# A nanobody on the helix and strand of a nucleotidyl transferase domain

The starting design was a 116-residue nanobody (VHH), modelled against a bacterial polymerase nucleotidyl transferase domain-containing protein.

Target sequence: MAAKDPEDPVLERFRGAARKLYGERVARLVLFGSRARGDARPDSDYDIAVFLHGDIPDRIEEIYRLADISSAILEETGEFVHAMPYRAEAYDERTPLMHEIRREGLTL

Starting nanobody: QLQLVESGGGLVQAGGSLRLSCTASGSAVLMGWFRQGPGKEREFVAVIILRGGKTYYVDSVKGRFTISRDNAKNTLYLQMNSLKSEDTAVYYCAAMALDPNNTAYWGKGTRVTVSS

Predicted complex (target, then binder):
């Protein structure tokens, strides 16, 4: 059951843009970091992990596609979303980052 | 690690112009300017996506400020025209590097004071 944050327009805007860009390729969208923990400062960035089904043969291209979304959100809201793409299988990897995401992340 | 060094701040009368510079030590996906005025939170000013050069601005500076980049010098610029007293702030250069494990990188800032 995915968590919903209906009152944060930054997160709603990102979710909509990411699903428009990737469609059914979106496996998970996970907010993590200080905004997910609840200890963010008002000017803290949003950290979002984007998990995609299938291969990512050109990760740099996907980083730029996500940067287009982030820049549009920045212009409209003043808030910066730092979004990173991963293969869906990476969610279960035994790395410090993925441990943080699984333990503290909020699914969008 | 990406290092960002700002310069070009100073004291200027309202209606005047300044050009800020930011030299980056490495590659970035996007670079931009933020500012923090007295007693205010830091706010977005302008950003440029380095591939393709698309730019974005906060509404209050559109038509007055221009962000640009010299690719050969790895230097970001902010041309500020028609300055107003509300533009008084410390201006910070920021960048998102190609290394996705980092958040934004920030310079130490350069002060701009606009007097009447």
């Amino acid at each position: 059951m995915a968590a919903k944050d209906p009152e944060d327009p930054v997160l709603e805007r990102f979710r909509g843009a990411a699903r428009k860009l990737y469609g059914e390729r979106v496996a998970r969208l996970v907010l993590f970091g200080s905004r997910a923990r609840g200890d963010a400062r008002p000017d803290s960035d949003y950290d979002i992990a984007v998990f995609l089904h299938g291969d990512i043969p050109d990760r740099i291209e996907e980083i730029y596609r996500l940067a287009d979304i982030s820049s549009a959100i920045l212009e409209e809201t003043g808030e910066f979303v730092h979004a990173m793409p991963y293969r869906a299988e990476a969610y279960d990897e035994r790395t410090p980052l993925m441990h943080e995401i699984r333990r503290e992340g909020l699914t969008l | 690690q990406l290092q960002l060094v700002e310069s070009g701040g100073g004291l200027v009368q309202a209606g005047g112009s300044l050009r800020l510079s930011c030299t980056a030590s490495g590659s970035a996906v996007l670079m931009g300017w933020f500012r923090q005025g007295p007693g205010k939170e830091r706010e977005f000013v302008a950003v440029i996506i380095l591939r393709g050069g698309k730019t974005y601005y906060v509404d209050s500076v559109k038509g007055r400020f221009t962000i640009s980049r010299d690719n050969a010098k790895n230097t970001l610029y902010l041309q500020m025209n028609s300055l107003k007293s509300e533009d008084t702030a410390v201006y910070y250069c920021a960048a998102m590097a190609l290394d996705p494990n980092n958040t934004a990188y920030w310079g130490k800032g350069t002060r701009v004071t606009v007097s009447s």

Binding was never measured; every structure and outcome here is a computed prediction. Residues are numbered sequentially along each chain, without an antibody numbering scheme.

The nanobody lay across a helix and a neighbouring strand of the target. Along the helix, binder Val29 and Ile49 met target Tyr64, and binder Arg51 formed a salt bridge with Glu61. Farther along, binder Phe34, Phe44 and Val47 gathered around target Leu74, while binder Tyr56, Tyr57 and Lys62 engaged Glu75. On the strand, binder Leu30 and Met96 rested against target Phe80, and binder Asn102 made a backbone hydrogen bond with His82.

## The middle of the target helix

The I49F mutant was predicted to bind more weakly than its parent, meaning the best design so far, here the starting nanobody. Binder Ile49 had lain against target Tyr64, Asp68 and Ser71. Phenylalanine kept Tyr64 and Asp68 but exchanged Ser71 for Ala67. A rigid, flat ring probably fitted this helical surface less well than an aliphatic side chain.

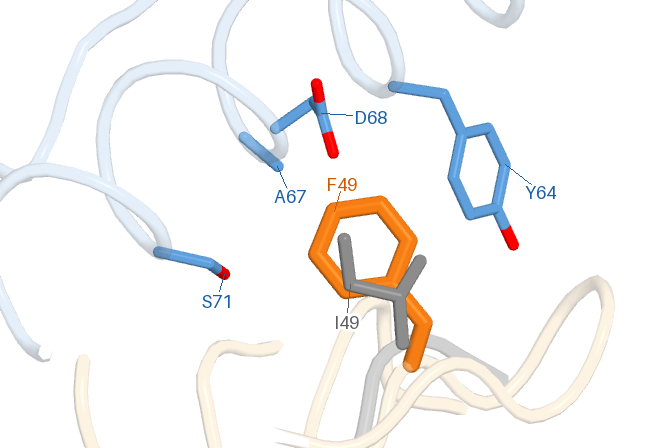
I49F, with the old side chain in gray, the new one in orange, and target Tyr64, Ala67, Asp68 and Ser71 in blue. Here and below, any dashes link polar atoms that lie close in one sampled model; the text counts only contacts that most of the models share.

For this binder, I49W greatly hindered predicted binding. The mutant could not be placed reliably on the target, so there were no new contacts to compare with those of isoleucine. Together with the phenylalanine result, this suggested that larger rings were progressively harder to accommodate against the helix. Ile49 was retained.

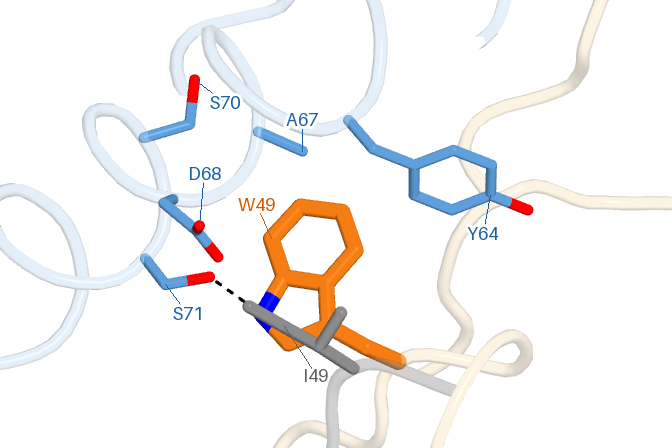
I49W beside target Tyr64, Ala67, Asp68, Ser70 and Ser71.

## Between helix and strand

The computed consequence of L30Y for complex formation was a loss. Binder Leu30 had touched target Phe80. Tyrosine kept that contact, reached Ala67 and Ser70, and hydrogen-bonded to the backbone of Val81, while elsewhere binder Glu41 parted from target Pro42. Making room for the ring may have shifted the nanobody, a reminder that added contacts need not mean a better fit.

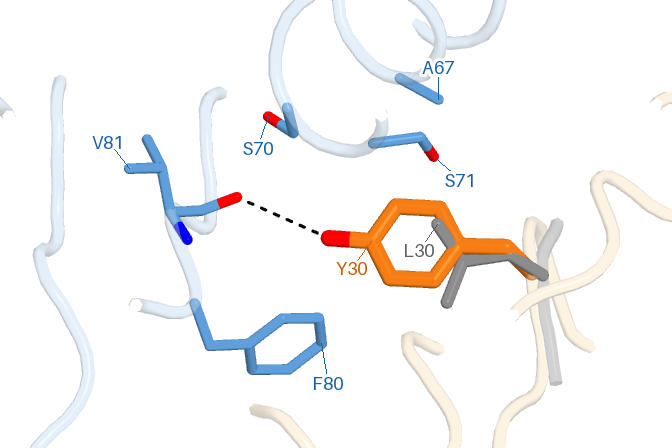
L30Y among target Ala67, Ser70, Ser71, Phe80 and Val81.

With L30H, the binder was expected to bind less tightly. Histidine met target Phe80 as leucine had, and binder Ile49 gained a contact with target Ala67, so the contacts alone did not explain the decline. Both histidine and tyrosine carry polar groups on a ring, and the site may have preferred a purely aliphatic residue. Leu30 stayed.

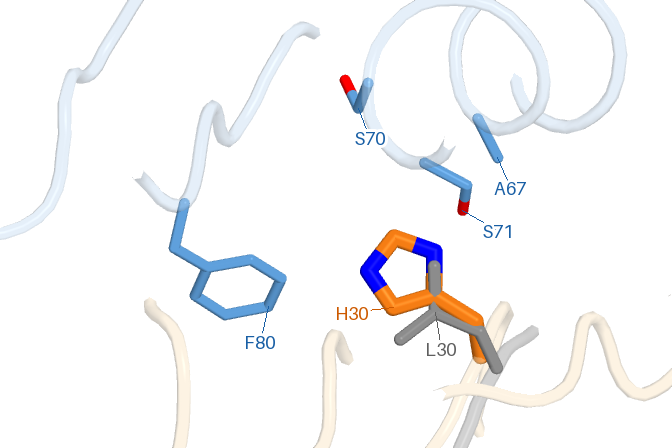
L30H with target Ala67, Ser70, Ser71 and Phe80.

M96L, compared with the parent, was predicted to enhance affinity for the target. At the base of the binder's third complementarity-determining region (CDR3), methionine and leucine both lay against target Phe80 and His82. With the partners unchanged, the gain may have come from shape or rigidity, since leucine is similarly hydrophobic but has less flexibility to lose on binding. This mutant became the parent.

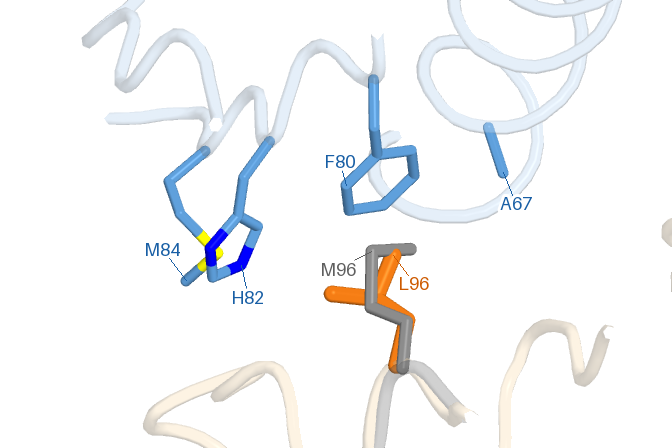
M96L near target Ala67, Phe80, His82 and Met84.

## The amino-terminal end of the helix

For modelled binding to the target, P100E was essentially inconsequential. Pro100, in the binder's CDR3, had only grazed target Arg59, whereas glutamate made a backbone hydrogen bond with it. No salt bridge appeared despite the opposite charges, which suggested that the acidic side chain added little. The parent kept its proline.

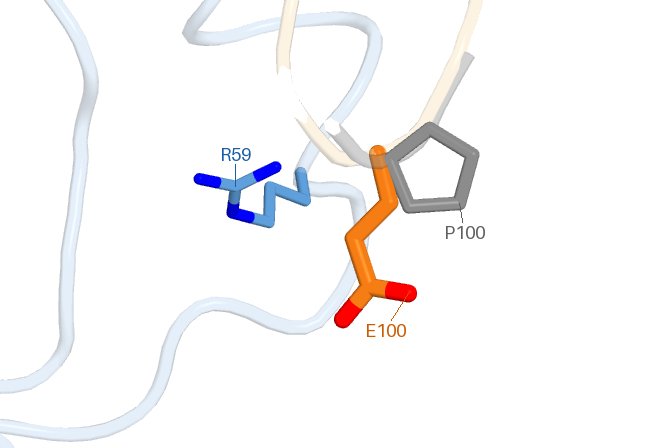
P100E next to target Arg59.

The R51I mutant was predicted to bind more weakly than the parent and was set aside. Binder Arg51 had paired its charged tip with target Glu61 while also leaning against Tyr64. Isoleucine preserved the Tyr64 contact but could not form the salt bridge, whose loss was the likely cost.

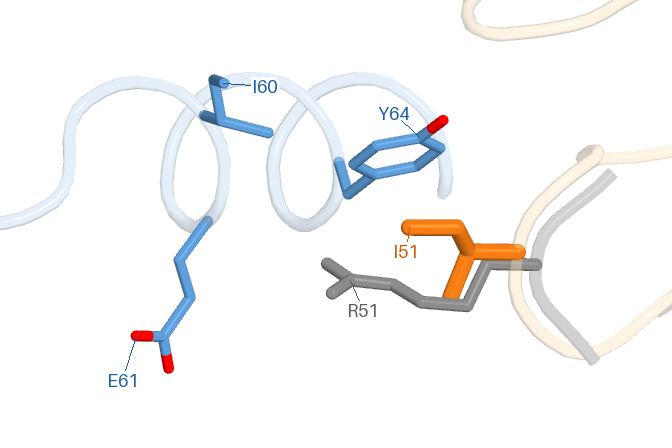
R51I with target Ile60, Glu61 and Tyr64.

## The central face of the interface

For this binder, L96Q hindered predicted binding. Binder Leu96 had touched target Phe80 and His82, but glutamine met only His82. Elsewhere, binder Ala104 came into contact with Phe80, and binder Tyr56 lost a contact that the parent made with target Ala72. A polar amide was probably a poor substitute for hydrocarbon beside the Phe80 ring, and Leu96 remained.

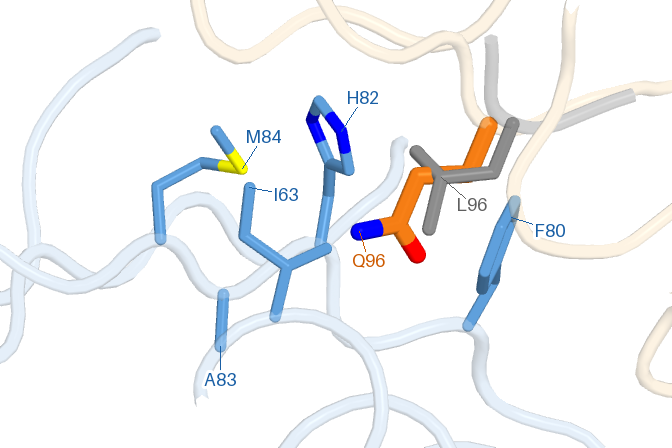
L96Q among target Ile63, Phe80, His82, Ala83 and Met84.

I49M made no appreciable difference to computed complex formation. In this parent, binder Ile49 touched target Tyr64 and Asp68; methionine touched Ala67 and Asp68 instead. Binder Asn102 also gained a hydrogen bond to the backbone of target Ala83. A flexible hydrophobic chain apparently adapted to the helix where aromatic rings had not, but it offered no advantage and was not carried forward.

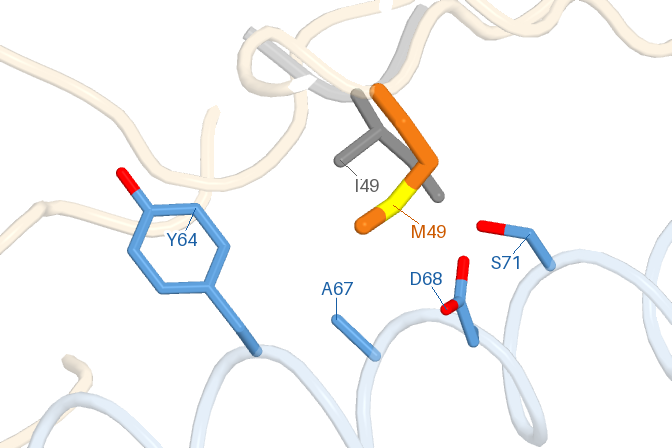
I49M beside target Tyr64, Ala67, Asp68 and Ser71.

With V47I, the binder was expected to bind less tightly. Val47 belonged to the binder's framework patch around target Leu74. Isoleucine held that contact and also reached Ser71, but binder Tyr56 separated from target Ala72. The patch may already have been full, so that even one extra carbon disturbed its neighbours. Valine was kept.

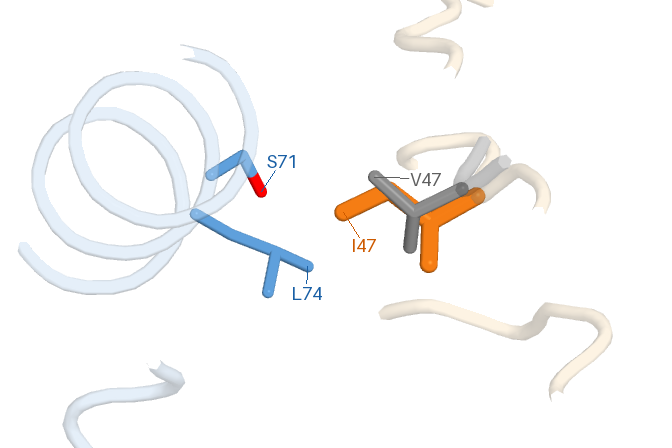
V47I with target Ser71 and Leu74.

## The binder's CDR3 loop

P100T, compared with the parent, was predicted to leave affinity about the same. Like glutamate before it, threonine replaced the binder proline's glancing contact with a backbone hydrogen bond to target Arg59. Such a bond needs no particular side chain, which may explain why these very different residues ranked alike. The parent was unchanged.

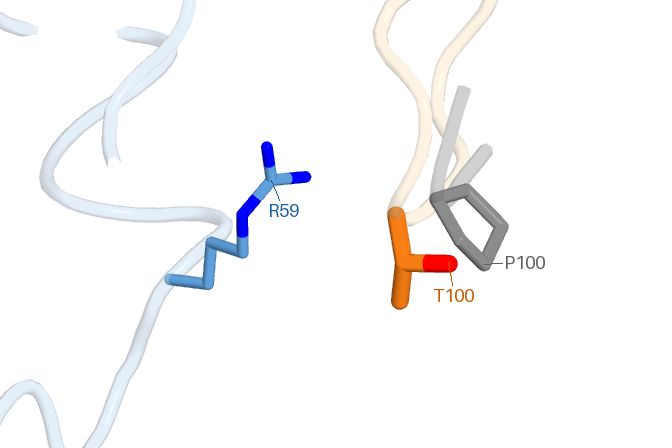
P100T next to target Arg59.

For modelled binding to the target, N102L was beneficial. In the parent, binder Asn102 touched target Ile63 and made a backbone hydrogen bond with His82. Leucine preserved both interactions and also settled against His82. A nonpolar side chain probably suited the space between the helix's isoleucine and the strand's histidine ring better than an amide did. M96L+N102L became the parent.

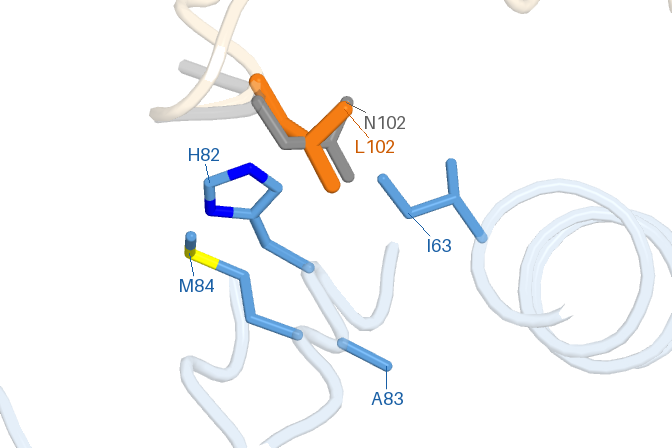
N102L among target Ile63, His82, Ala83 and Met84.

The L102I mutant was predicted to bind more weakly than this new parent. Isoleucine kept the contact with target Ile63 and the backbone hydrogen bond, but its side chain lay against Met84 in place of His82. Because the two residues are isomers, the result pointed to shape: branching next to the backbone seemed less suitable here. Binder Leu102 was retained.

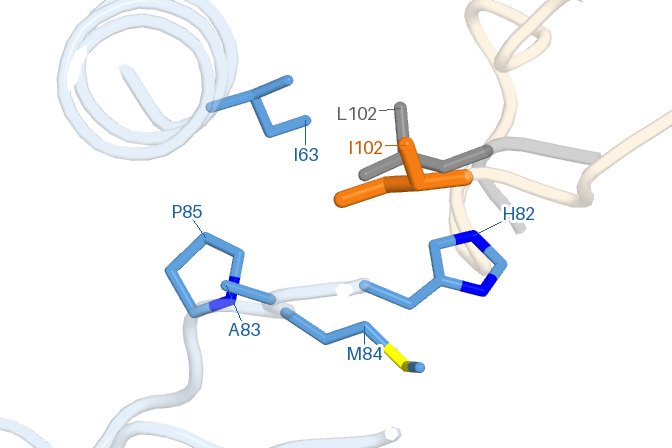
L102I with target Ile63, His82, Ala83, Met84 and Pro85.

## Around the target's aromatic side chains

For this binder, L98M was roughly neutral in predicted binding. Leu98, in CDR3, had touched target Ile60, whereas methionine met Tyr64, about a helical turn away. Binder Tyr56 also gained a hydrogen bond to target Asp68. The new interactions apparently did no more than replace the old, and the mutation was not kept.

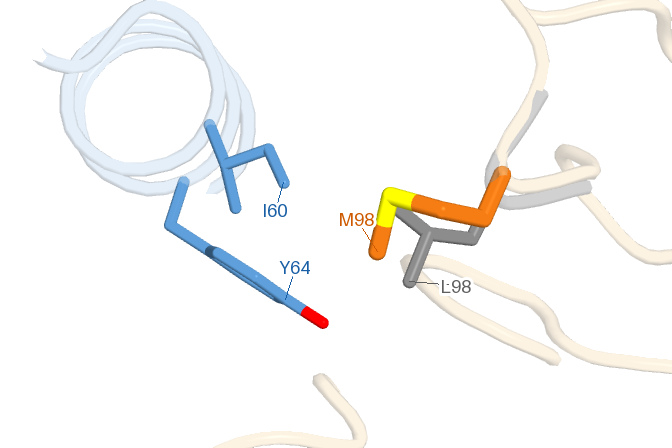
L98M beside target Ile60 and Tyr64.

The computed consequence of R51W for complex formation was a large loss. Tryptophan still touched target Glu61 and Tyr64, but the salt bridge made by binder Arg51 was gone. Setting a bulky, uncharged ring against the carboxylate may have shielded it from water without supplying a countercharge, which would account for a heavier penalty than isoleucine incurred.

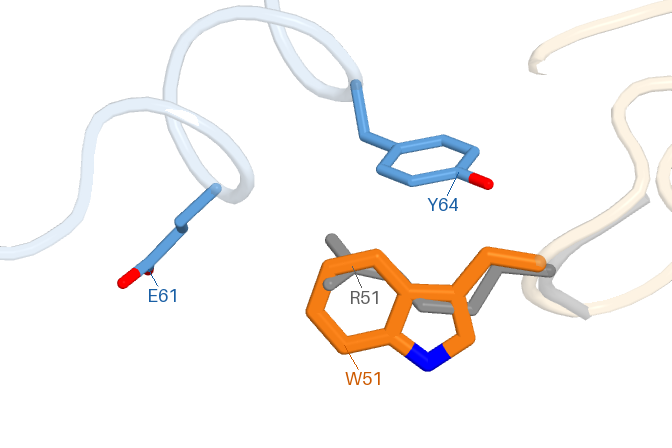
R51W with target Glu61 and Tyr64.

With L96V, the binder was expected to bind about as tightly as the parent. Valine kept the contact with target Phe80 but no longer reached His82. Binder Leu102 also stopped resting against His82, while binder Leu30 gained target Ala67. Set beside the glutamine result, this suggested that nonpolar contact with Phe80 mattered more at position 96 than contact with His82. Leu96 stayed in the parent.

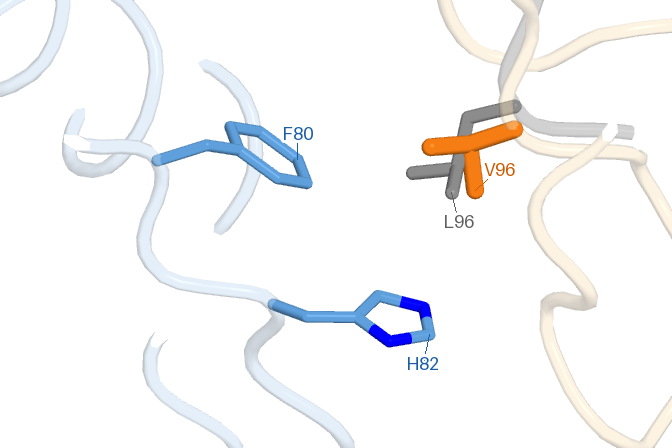
L96V near target Phe80 and His82.

R51Y, compared with the parent, was predicted to reduce affinity for the target. Tyrosine remained against target Tyr64 but gave up the salt bridge with Glu61. Target Asp68 acquired a salt bridge from binder Lys54 and a hydrogen bond from binder Tyr56, yet these evidently did not compensate. The charge pair at position 51 again appeared important, and arginine was kept.

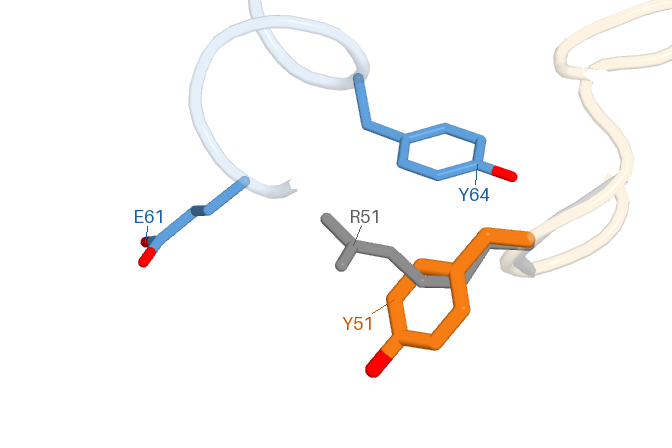
R51Y beside target Glu61 and Tyr64.

For modelled binding to the target, A104I was beneficial. Ala104, near the end of the binder's CDR3, had made no consistent contact with the target, whereas isoleucine reached Phe80 and His82. Binder Leu96 and Leu102 ceased to rest against His82, and binder Leu30 gained target Ala67. The larger side chain probably covered the strand's rings well enough to outweigh the lost contacts, and the mutation was carried forward.

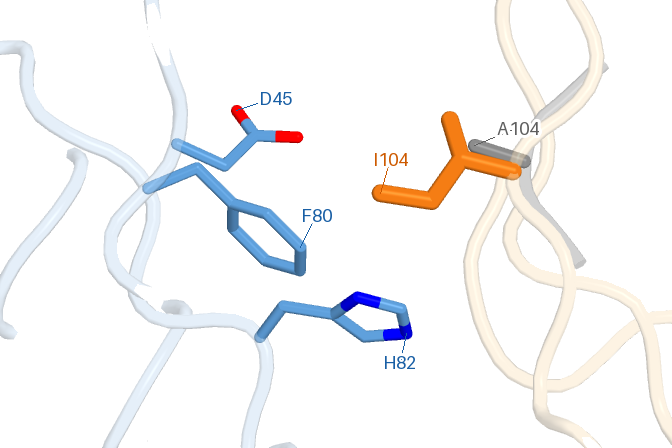
A104I with target Asp45, Phe80 and His82.

## The interface as a whole

The highest-ranked design in the series was M96L+N102L+A104I. It was predicted to bind far better than the starting nanobody, and its interface was modelled with confidence.

Final nanobody: QLQLVESGGGLVQAGGSLRLSCTASGSAVLMGWFRQGPGKEREFVAVIILRGGKTYYVDSVKGRFTISRDNAKNTLYLQMNSLKSEDTAVYYCAALALDPNLTIYWGKGTRVTVSS

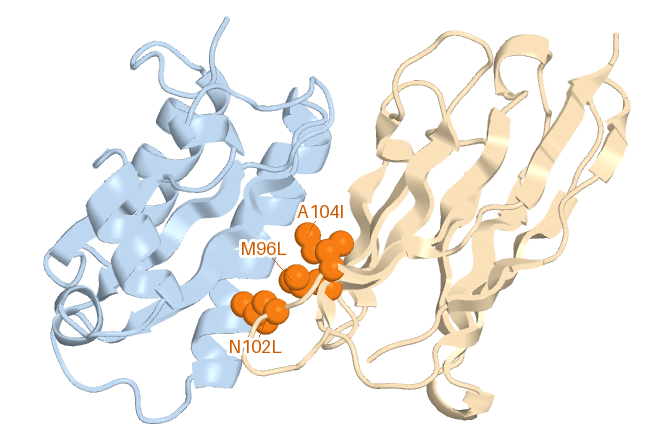
The whole final complex, with the target in pale blue, the binder in pale orange and the side chains of M96L+N102L+A104I as orange spheres.

Against the target's strand, the predictions favored branched aliphatic side chains around Phe80 and His82: leucine at binder position 30, leucine or valine at 96, leucine at 102 and isoleucine at 104. Against the helix, they favored arginine at binder position 51 to pair with Glu61, isoleucine or methionine at 49, and valine at 47 beside Leu74. Binder Phe34 and Phe44 also met Leu74, and binder Tyr56, Tyr57 and Lys62 held Glu75, although these positions were never varied. Binder positions 98 and 100 tolerated the replacements tried.

The predictions disfavored aromatic rings at binder positions 30, 49 and 51, especially tryptophan at the latter two, along with polar amides at 96 and 102 and isoleucine at 47, 51 or 102. Overall, they favored a binder that kept its salt bridge to target Glu61 and covered the strand with closely fitting aliphatic side chains.